# Editing a nanobody against 16522_t:CDS:1 from Funneliformis geosporum

The starting design was a 120-residue nanobody (VHH), modelled on a patch of helices and loops of the target, 16522_t:CDS:1 from Funneliformis geosporum.

Target sequence: MKNRWMSELEMIKQNPGQSVSDYAQKFKMLMQRVDTTGGFGQHYIISKFIRGLSPHLMTMVVGHSPQTLDAAITKAKEIETGFTIAQPVQQQQ

Starting design: EVQLVESGGGLVQPGGSLRLSCAASGFTFSSYVMAWFRQAPGKEREFVAESFPNGNTYYGASVVGRFTMSRDDSKNTVYLQMNSLRAEDTAVYYCAAVDPGIYFYDDYYWGQGTLVTVSS

In silico complex, binder last:
Amino acid sequence: MKNRWMSELEMIKQNPGQSVSDYAQKFKMLMQRVDTTGGFGQHYIISKFIRGLSPHLMTMVVGHSPQTLDAAITKAKEIETGFTIAQPVQQQQ
Amino acid sequence: EVQLVESGGGLVQPGGSLRLSCAASGFTFSSYVMAWFRQAPGKEREFVAESFPNGNTYYGASVVGRFTMSRDDSKNTVYLQMNSLRAEDTAVYYCAAVDPGIYFYDDYYWGQGTLVTVSS
């Protein structure tokens, strides 16, 4: 029987309102628990992370073709920040 | 049409070596992620090695230090040098390929596999 960590891997995604940083931290921790023998390839890991991002982040990150998990995380964070900067500044003043 | 043809499998004694090859066609080889997976009887498919277009190569924990993957873009071929073979390395070895710009972890193209048996 698969352990519960494998079931969580099947369902992991960025929740509404969850930051990329929080999602990425939880994703990395889950992968360490599931991948105790190093049985997953890097393309699988990268793809699983990207597919769990919110849909608009996923689409934009795919467009940058990251080839490491860290590159995918960094790009997702940059895009998330760009949405924040693009909002009108009066909310911050 | 994408084709991946593995060769080099066979019977080998524990501690021995084998070199697997996978000839690829039907896609832009130099831009694809190439990988080796294996499946022992009654077990789930296991990641063995992966070579990215950027030159990075990754290994499964059970084979790191013993197996070396390489690629020859001029021949559209990847290799798996397997050293210090053990009985637990017995499996069908599969060559796989995926476009790194497509992030669907189920979208590998698969070869037919080559059997490696490690036995006294």

Residues are numbered sequentially along each chain, without an antibody numbering scheme. The binder's framework residue Phe47 rested on the target loop from Gly39 to Gly41. In CDR2, Glu50 hydrogen-bonded to the backbone of target Gln42 and His43, with Phe52 and Tyr58 packed nearby. In CDR3, Val98 met target His43, Phe104 lay against target Arg51, and Tyr103 occupied a largely hydrophobic patch formed by target Ile46, Ser47, Ile50, Val62, Ser65 and Pro66.

Each step edited the parent sequence, meaning the best design up to that point. All structures and outcomes here were predicted by a model, and none was measured.

## 1. Position 108

Phenylalanine in place of Tyr108, in CDR3, gave a poorer predicted binder. The tyrosine had only grazed target His43 and Tyr44, yet without its hydroxyl the model could not place the binder reliably. Such light contacts did not explain the loss, and the edit was dropped.

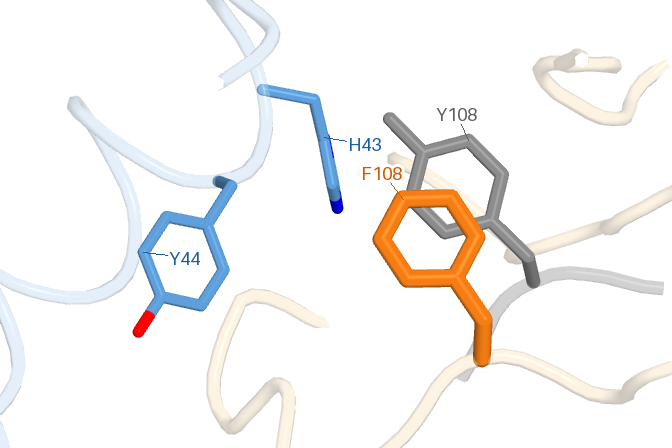
Phenylalanine in place of Tyr108 near target His43 and Tyr44, with the old side chain gray, the new one orange and target residues blue. In every panel, a dashed line is a polar contact in that particular model; a bond that most other predictions lack is treated as absent in the text.

## 2. Positions 52, 54, 56 and 105

This step put methionine in place of Phe52, isoleucine in place of Asn54 and leucine in place of Asn56 in CDR2, with tryptophan in place of Tyr105 in CDR3. Computed binding went down, and the parent sequence stood.

No dependable pose emerged. Phe52 had packed against target Gln42, His43, Ile46 and Gln67, while the other three made little or no contact. Losing that ring was a plausible cause, though it was not tested alone.

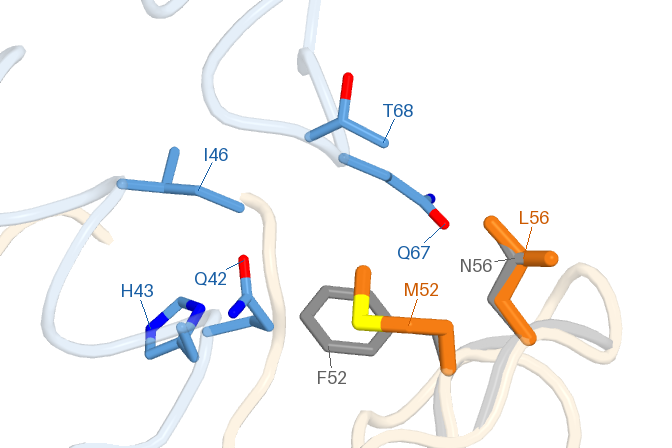
Methionine in place of Phe52 and leucine in place of Asn56, overlaid on the earlier pose near target Gln42, His43, Ile46 and Gln67.

## 3. Position 58

With phenylalanine in place of Tyr58, in CDR2, the design was predicted to bind more weakly and was set aside. Tyr58 had leaned on target Gln42, whereas the variant had no reliable placement. Since only the hydroxyl was removed, a polar group may have mattered beside the glutamine.

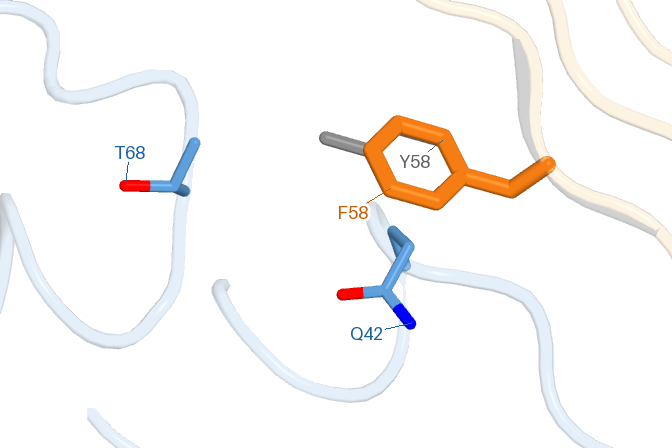
Phenylalanine in place of Tyr58, overlaid on the earlier pose near target Gln42 and Thr68.

## 4. Position 52

Tryptophan in place of Phe52 was predicted to be advantageous. The new ring met the same target residues as the old one: Gln42, His43, Ile46 and Gln67. The larger indole probably covered this mixed polar and nonpolar surface more fully. Trp52 entered the parent sequence.

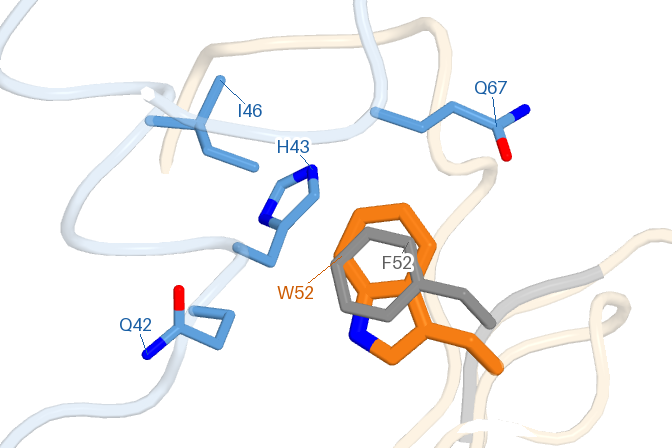
Tryptophan in place of Phe52, with target Gln42, His43, Ile46 and Gln67.

## 5. Positions 56, 102 and 105

Lysine in place of Asn56, asparagine in place of Ile102 and leucine in place of Tyr105 together made a better predicted binder. All three were carried forward.

Position 56 still had no lasting target contact, and position 102, in CDR3, kept the hydrogen bond from its backbone to target His43. Tyr105 had only brushed target Arg51, but Leu105 settled against target Tyr44 and Ser47. The smaller, branched side chain may have fitted better there, although no variant isolated its effect.

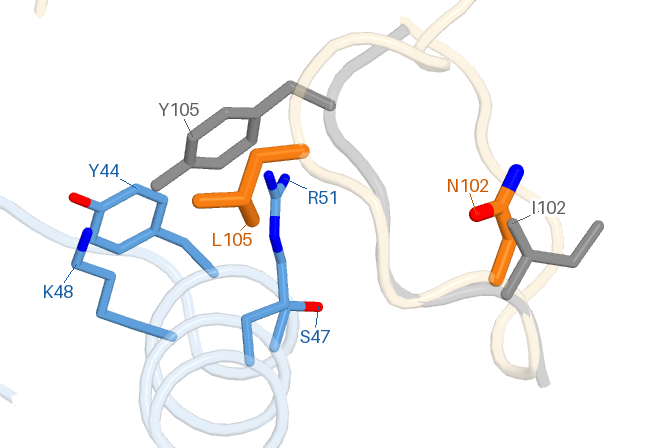
Leucine in place of Tyr105 and asparagine in place of Ile102, with target Tyr44, Ser47, Lys48 and Arg51.

## 6. Position 58

Histidine in place of Tyr58 was predicted to be tolerated, with no clear gain, so the parent sequence was unchanged. Histidine lay against target Gln42 as tyrosine had. Taken with step 3, this suggested that a ring bearing a polar group suited the position.

Elsewhere, binder Phe104 gained contact with target Met58 and Val62, while Leu105 left target Tyr44 and Ser47, and Glu50 lost its hydrogen bond to the target His43 backbone.

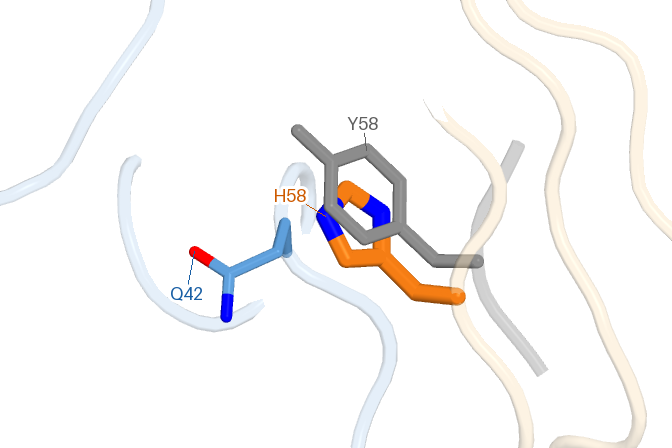
Histidine in place of Tyr58, with target Gln42.

## 7. Positions 58, 101, 104 and 108

The edits were glutamine in place of Tyr58 and, in CDR3, histidine in place of Gly101, glutamate in place of Phe104 and valine in place of Tyr108. The variant was far less likely to bind, by the model, and was discarded.

Its placement was uncertain. In the parent sequence, Tyr58 touched target Gln42, and Tyr108 by now packed against and hydrogen-bonded to target His43. Gly101 and Phe104 only skimmed the target. Removing three aromatic rings and a flexible glycine could have disturbed both packing and loop shape.

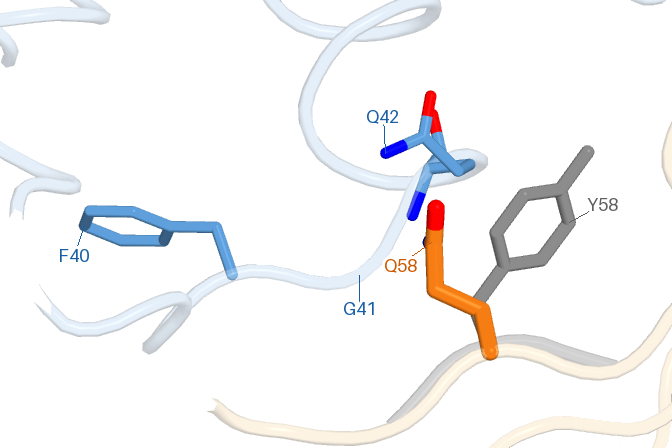
Glutamine in place of Tyr58, overlaid on the earlier pose near target Phe40, Gly41 and Gln42.

## 8. Position 50

With methionine in place of Glu50, in CDR2, computed binding went down sharply. Glu50 had rested on target Gly41 and Gln42 and hydrogen-bonded to the backbone of Gln42 and His43, whereas the variant found no convincing pose. Backbone NH groups at the start of a helix are often exposed and suit a carboxylate, a role methionine probably could not fill. Glu50 stayed.

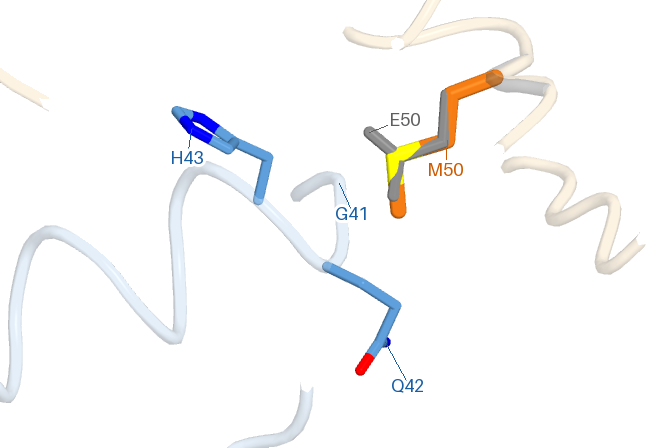
Methionine in place of Glu50, overlaid on the earlier pose near target Gly41, Gln42 and His43.

## 9. Position 103

Phenylalanine in place of Tyr103, in CDR3, left computed binding about the same and was not adopted. The hydrogen bond to the target Pro66 backbone disappeared, but the ring still covered target Ile46, Ser47, Ile50, Val62, Ser65 and Pro66. Ring packing therefore seemed to matter more here than the hydroxyl.

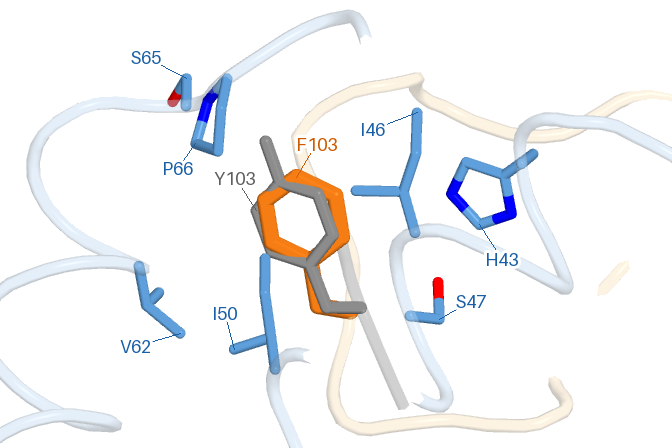
Phenylalanine in place of Tyr103, with target Ile46, Ser47, Ile50, Val62, Ser65 and Pro66.

## 10. Position 100

With isoleucine in place of Pro100, in CDR3, the nanobody was predicted to bind more tightly, and the edit was kept. Proline had made only glancing contact with target His43 and Gln67. Ile100 packed against Gln67 and hydrogen-bonded through its own backbone to His43.

Replacing proline frees a backbone NH and loosens the chain, which may have allowed this fit. The gain came even though binder Tyr108 lost its contacts with target His43.

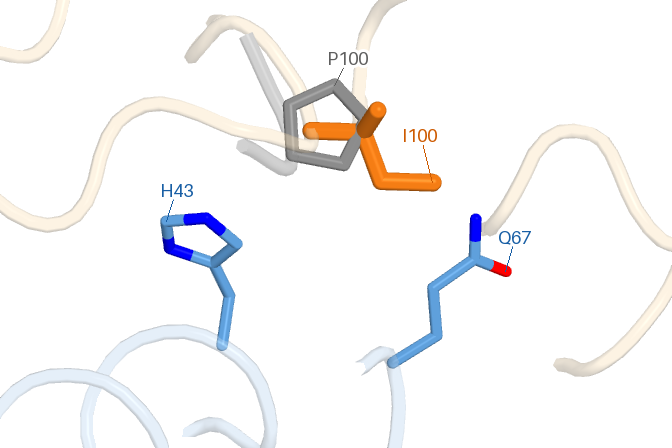
Isoleucine in place of Pro100, with target His43 and Gln67.

## 11. Positions 58, 59, 103 and 104

This step combined histidine in place of Tyr58 and asparagine in place of Tyr59 in CDR2 with asparagine in place of Tyr103 and tyrosine in place of Phe104 in CDR3. Computed binding went up, and all four joined the parent sequence.

The pose shifted. Asn103 made no stable contact, and position 104, previously against target Arg51, took over much of the hydrophobic patch. Tyr104 packed against target His43, Ile46, Ile50, Ser65 and Pro66, and hydrogen-bonded to the Pro66 backbone and, through its own backbone, to His43.

Binder Pro53 and Asn54 now reached target Gln67, while Ile100 and Asn102 gave up their backbone bonds to target His43. His58 remained on target Gln42, and position 59 still lacked a steady contact. The handover between rings may have driven the gain, but no single edit could be credited from this step.

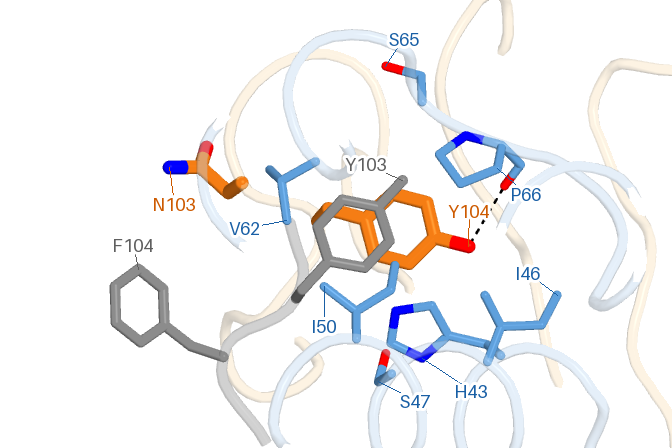
Tyrosine in place of Phe104 and asparagine in place of Tyr103, with the old binder overlaid on the new pose near target His43, Ile46, Ile50 and Pro66.

## 12. Positions 53, 100, 104 and 108

Alanine in place of Pro53, valine in place of Ile100, serine in place of Tyr104 and histidine in place of Tyr108 were together predicted to be severely damaging. None was kept.

The model could not settle on a pose. Pro53 and Ile100 had touched target Gln67, and Tyr108 had regained its hold on target His43. Serine was probably too small to replace Tyr104 on the hydrophobic patch, though any of the edits could have contributed.

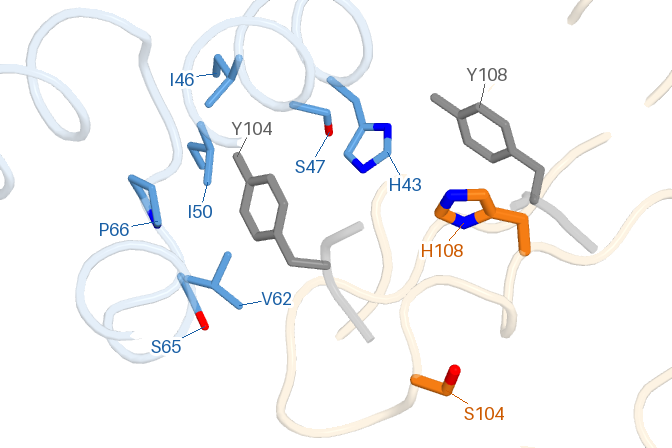
Serine in place of Tyr104 and histidine in place of Tyr108, overlaid on the earlier pose near target His43, Ile46, Ile50 and Pro66.

## 13. Positions 54, 101, 105 and 106

Glutamate in place of Asn54, serine in place of Gly101, glutamine in place of Leu105 and tyrosine in place of Asp106 produced a far poorer predicted binder. The parent sequence was retained.

The variant lacked a reliable pose. Leu105 had by now spread across target Ser47, Ile50, Arg51, Met58 and Val62, and Asn54 had engaged target Gln67, while Gly101 and Asp106 were marginal. Polar glutamine may have suited the leucine's nonpolar neighbours badly, but its effect could not be separated from the rest.

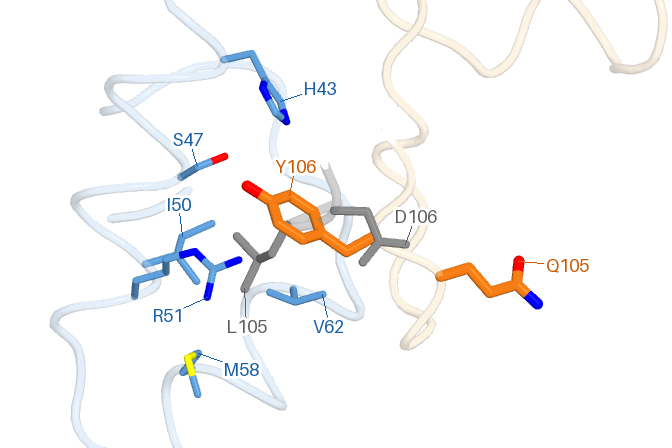
Glutamine in place of Leu105 and tyrosine in place of Asp106, overlaid on the earlier pose near target His43, Ile50, Arg51, Met58 and Val62.

## 14. Position 103

With tyrosine in place of Asn103, the design was predicted to bind more weakly, so Asn103 stayed. Where asparagine had made no steady contact, tyrosine reclaimed the hydrophobic patch and the bond to the target Pro66 backbone, and the pose shifted.

The backbones of binder Asp99, Ile100 and Asn102 gained bonds to target His43, but Pro53 and Asn54 lost target Gln67. Asn103 thus appeared to help indirectly, by leaving the patch to Tyr104.

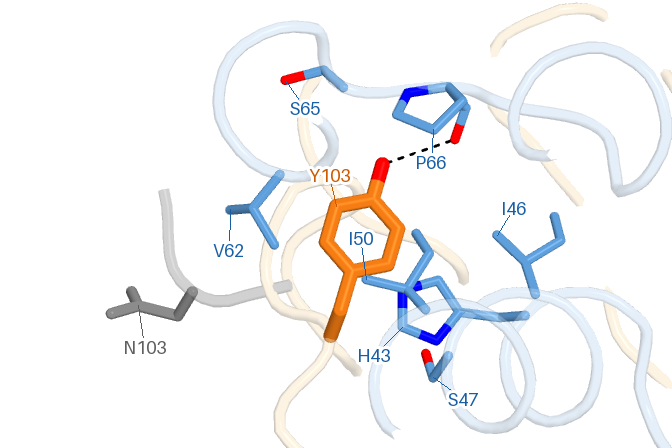
Tyrosine in place of Asn103, with the old binder overlaid on the new pose near target Ile46, Ile50, Val62 and Pro66.

## 15. Positions 98, 100, 101 and 105

CDR3 received tyrosine in place of each of Val98, Ile100 and Gly101, and serine in place of Leu105. By the model, this design was much less likely to bind, and it was dropped.

All the new rings found partners: Tyr98 met target His43 and Ser47, Tyr100 met target His43, Ile46 and Pro66, and Tyr101 met target Ser65 and Gln67. However, Ser105 merely brushed target Arg51, and Pro53 and Asn54 left target Gln67. These losses, including the leucine's broad packing, may have outweighed the new contacts.

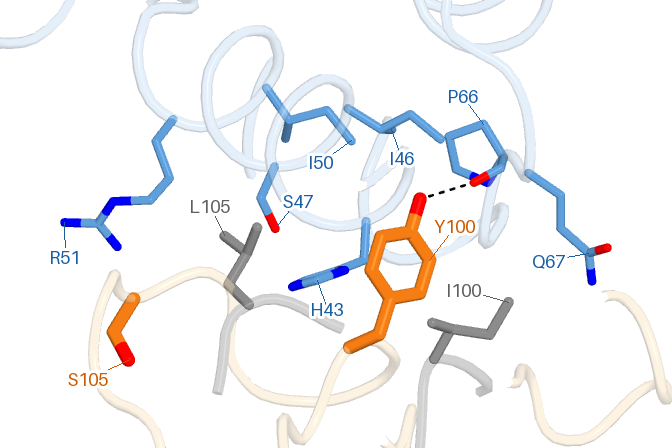
Tyrosine in place of Ile100 and serine in place of Leu105, with target His43, Ile46, Ile50, Arg51, Pro66 and Gln67.

## 16. Position 107

Tyrosine in place of Asp107, in CDR3, was predicted to be damaging and was not kept. The aspartate had no regular partner on the target. Tyr107 packed against target His43, and binder Asp106 gained a salt bridge to target Arg51.

Meanwhile, Tyr108 lost its packing and hydrogen bond with target His43, and Leu105 lost target Met58. The new ring may have displaced a neighbour better suited to the histidine.

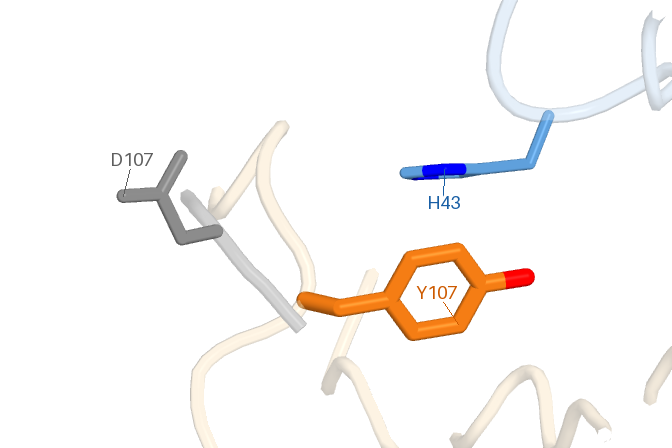
Tyrosine in place of Asp107, with target His43.

## The final design

The best design came from step 11 and was a far better predicted binder than the start, although its modelled interface was only moderately confident. It carried Trp52, Lys56, His58, Asn59, Ile100, Asn102, Asn103, Tyr104 and Leu105.

Final sequence: EVQLVESGGGLVQPGGSLRLSCAASGFTFSSYVMAWFRQAPGKEREFVAESWPNGKTHNGASVVGRFTMSRDDSKNTVYLQMNSLRAEDTAVYYCAAVDIGNNYLDDYYWGQGTLVTVSS

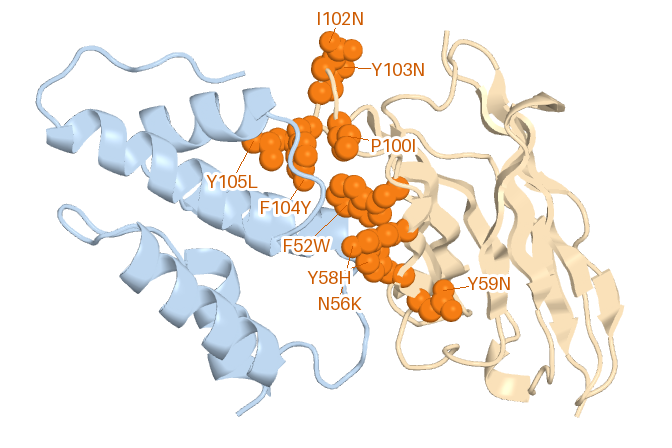
The whole final complex, with the target pale blue, the binder pale orange and side chains that differ from the start shown as orange spheres.

## What this target wants from a binder

In CDR2, the predictions favored a carboxylate at position 50 against the backbone of target Gln42 and His43, a large aromatic at 52, and a ring with a polar group at 58. Pro53 and Asn54 added contact with target Gln67, while framework Phe47 covered target Phe40 and Gly41.

In CDR3, they favored one aromatic ring on the patch around target Ile46, Ile50 and Pro66, best supplied by Tyr104 with asparagine at 103. They also preferred isoleucine over proline at 100 and tyrosine at 108, beside target His43. A hydrophobic leucine at 105 reached target Ile50, Met58 and Val62, though support for it came only from combined edits.

The predictions argued against replacing the Glu50 carboxylate with a nonpolar group, using phenylalanine at 58 or 108 and, less certainly, putting nonaromatic polar residues at 104 or 105. They also disfavored extra tyrosines in the final CDR3, which made new contacts while existing ones were lost.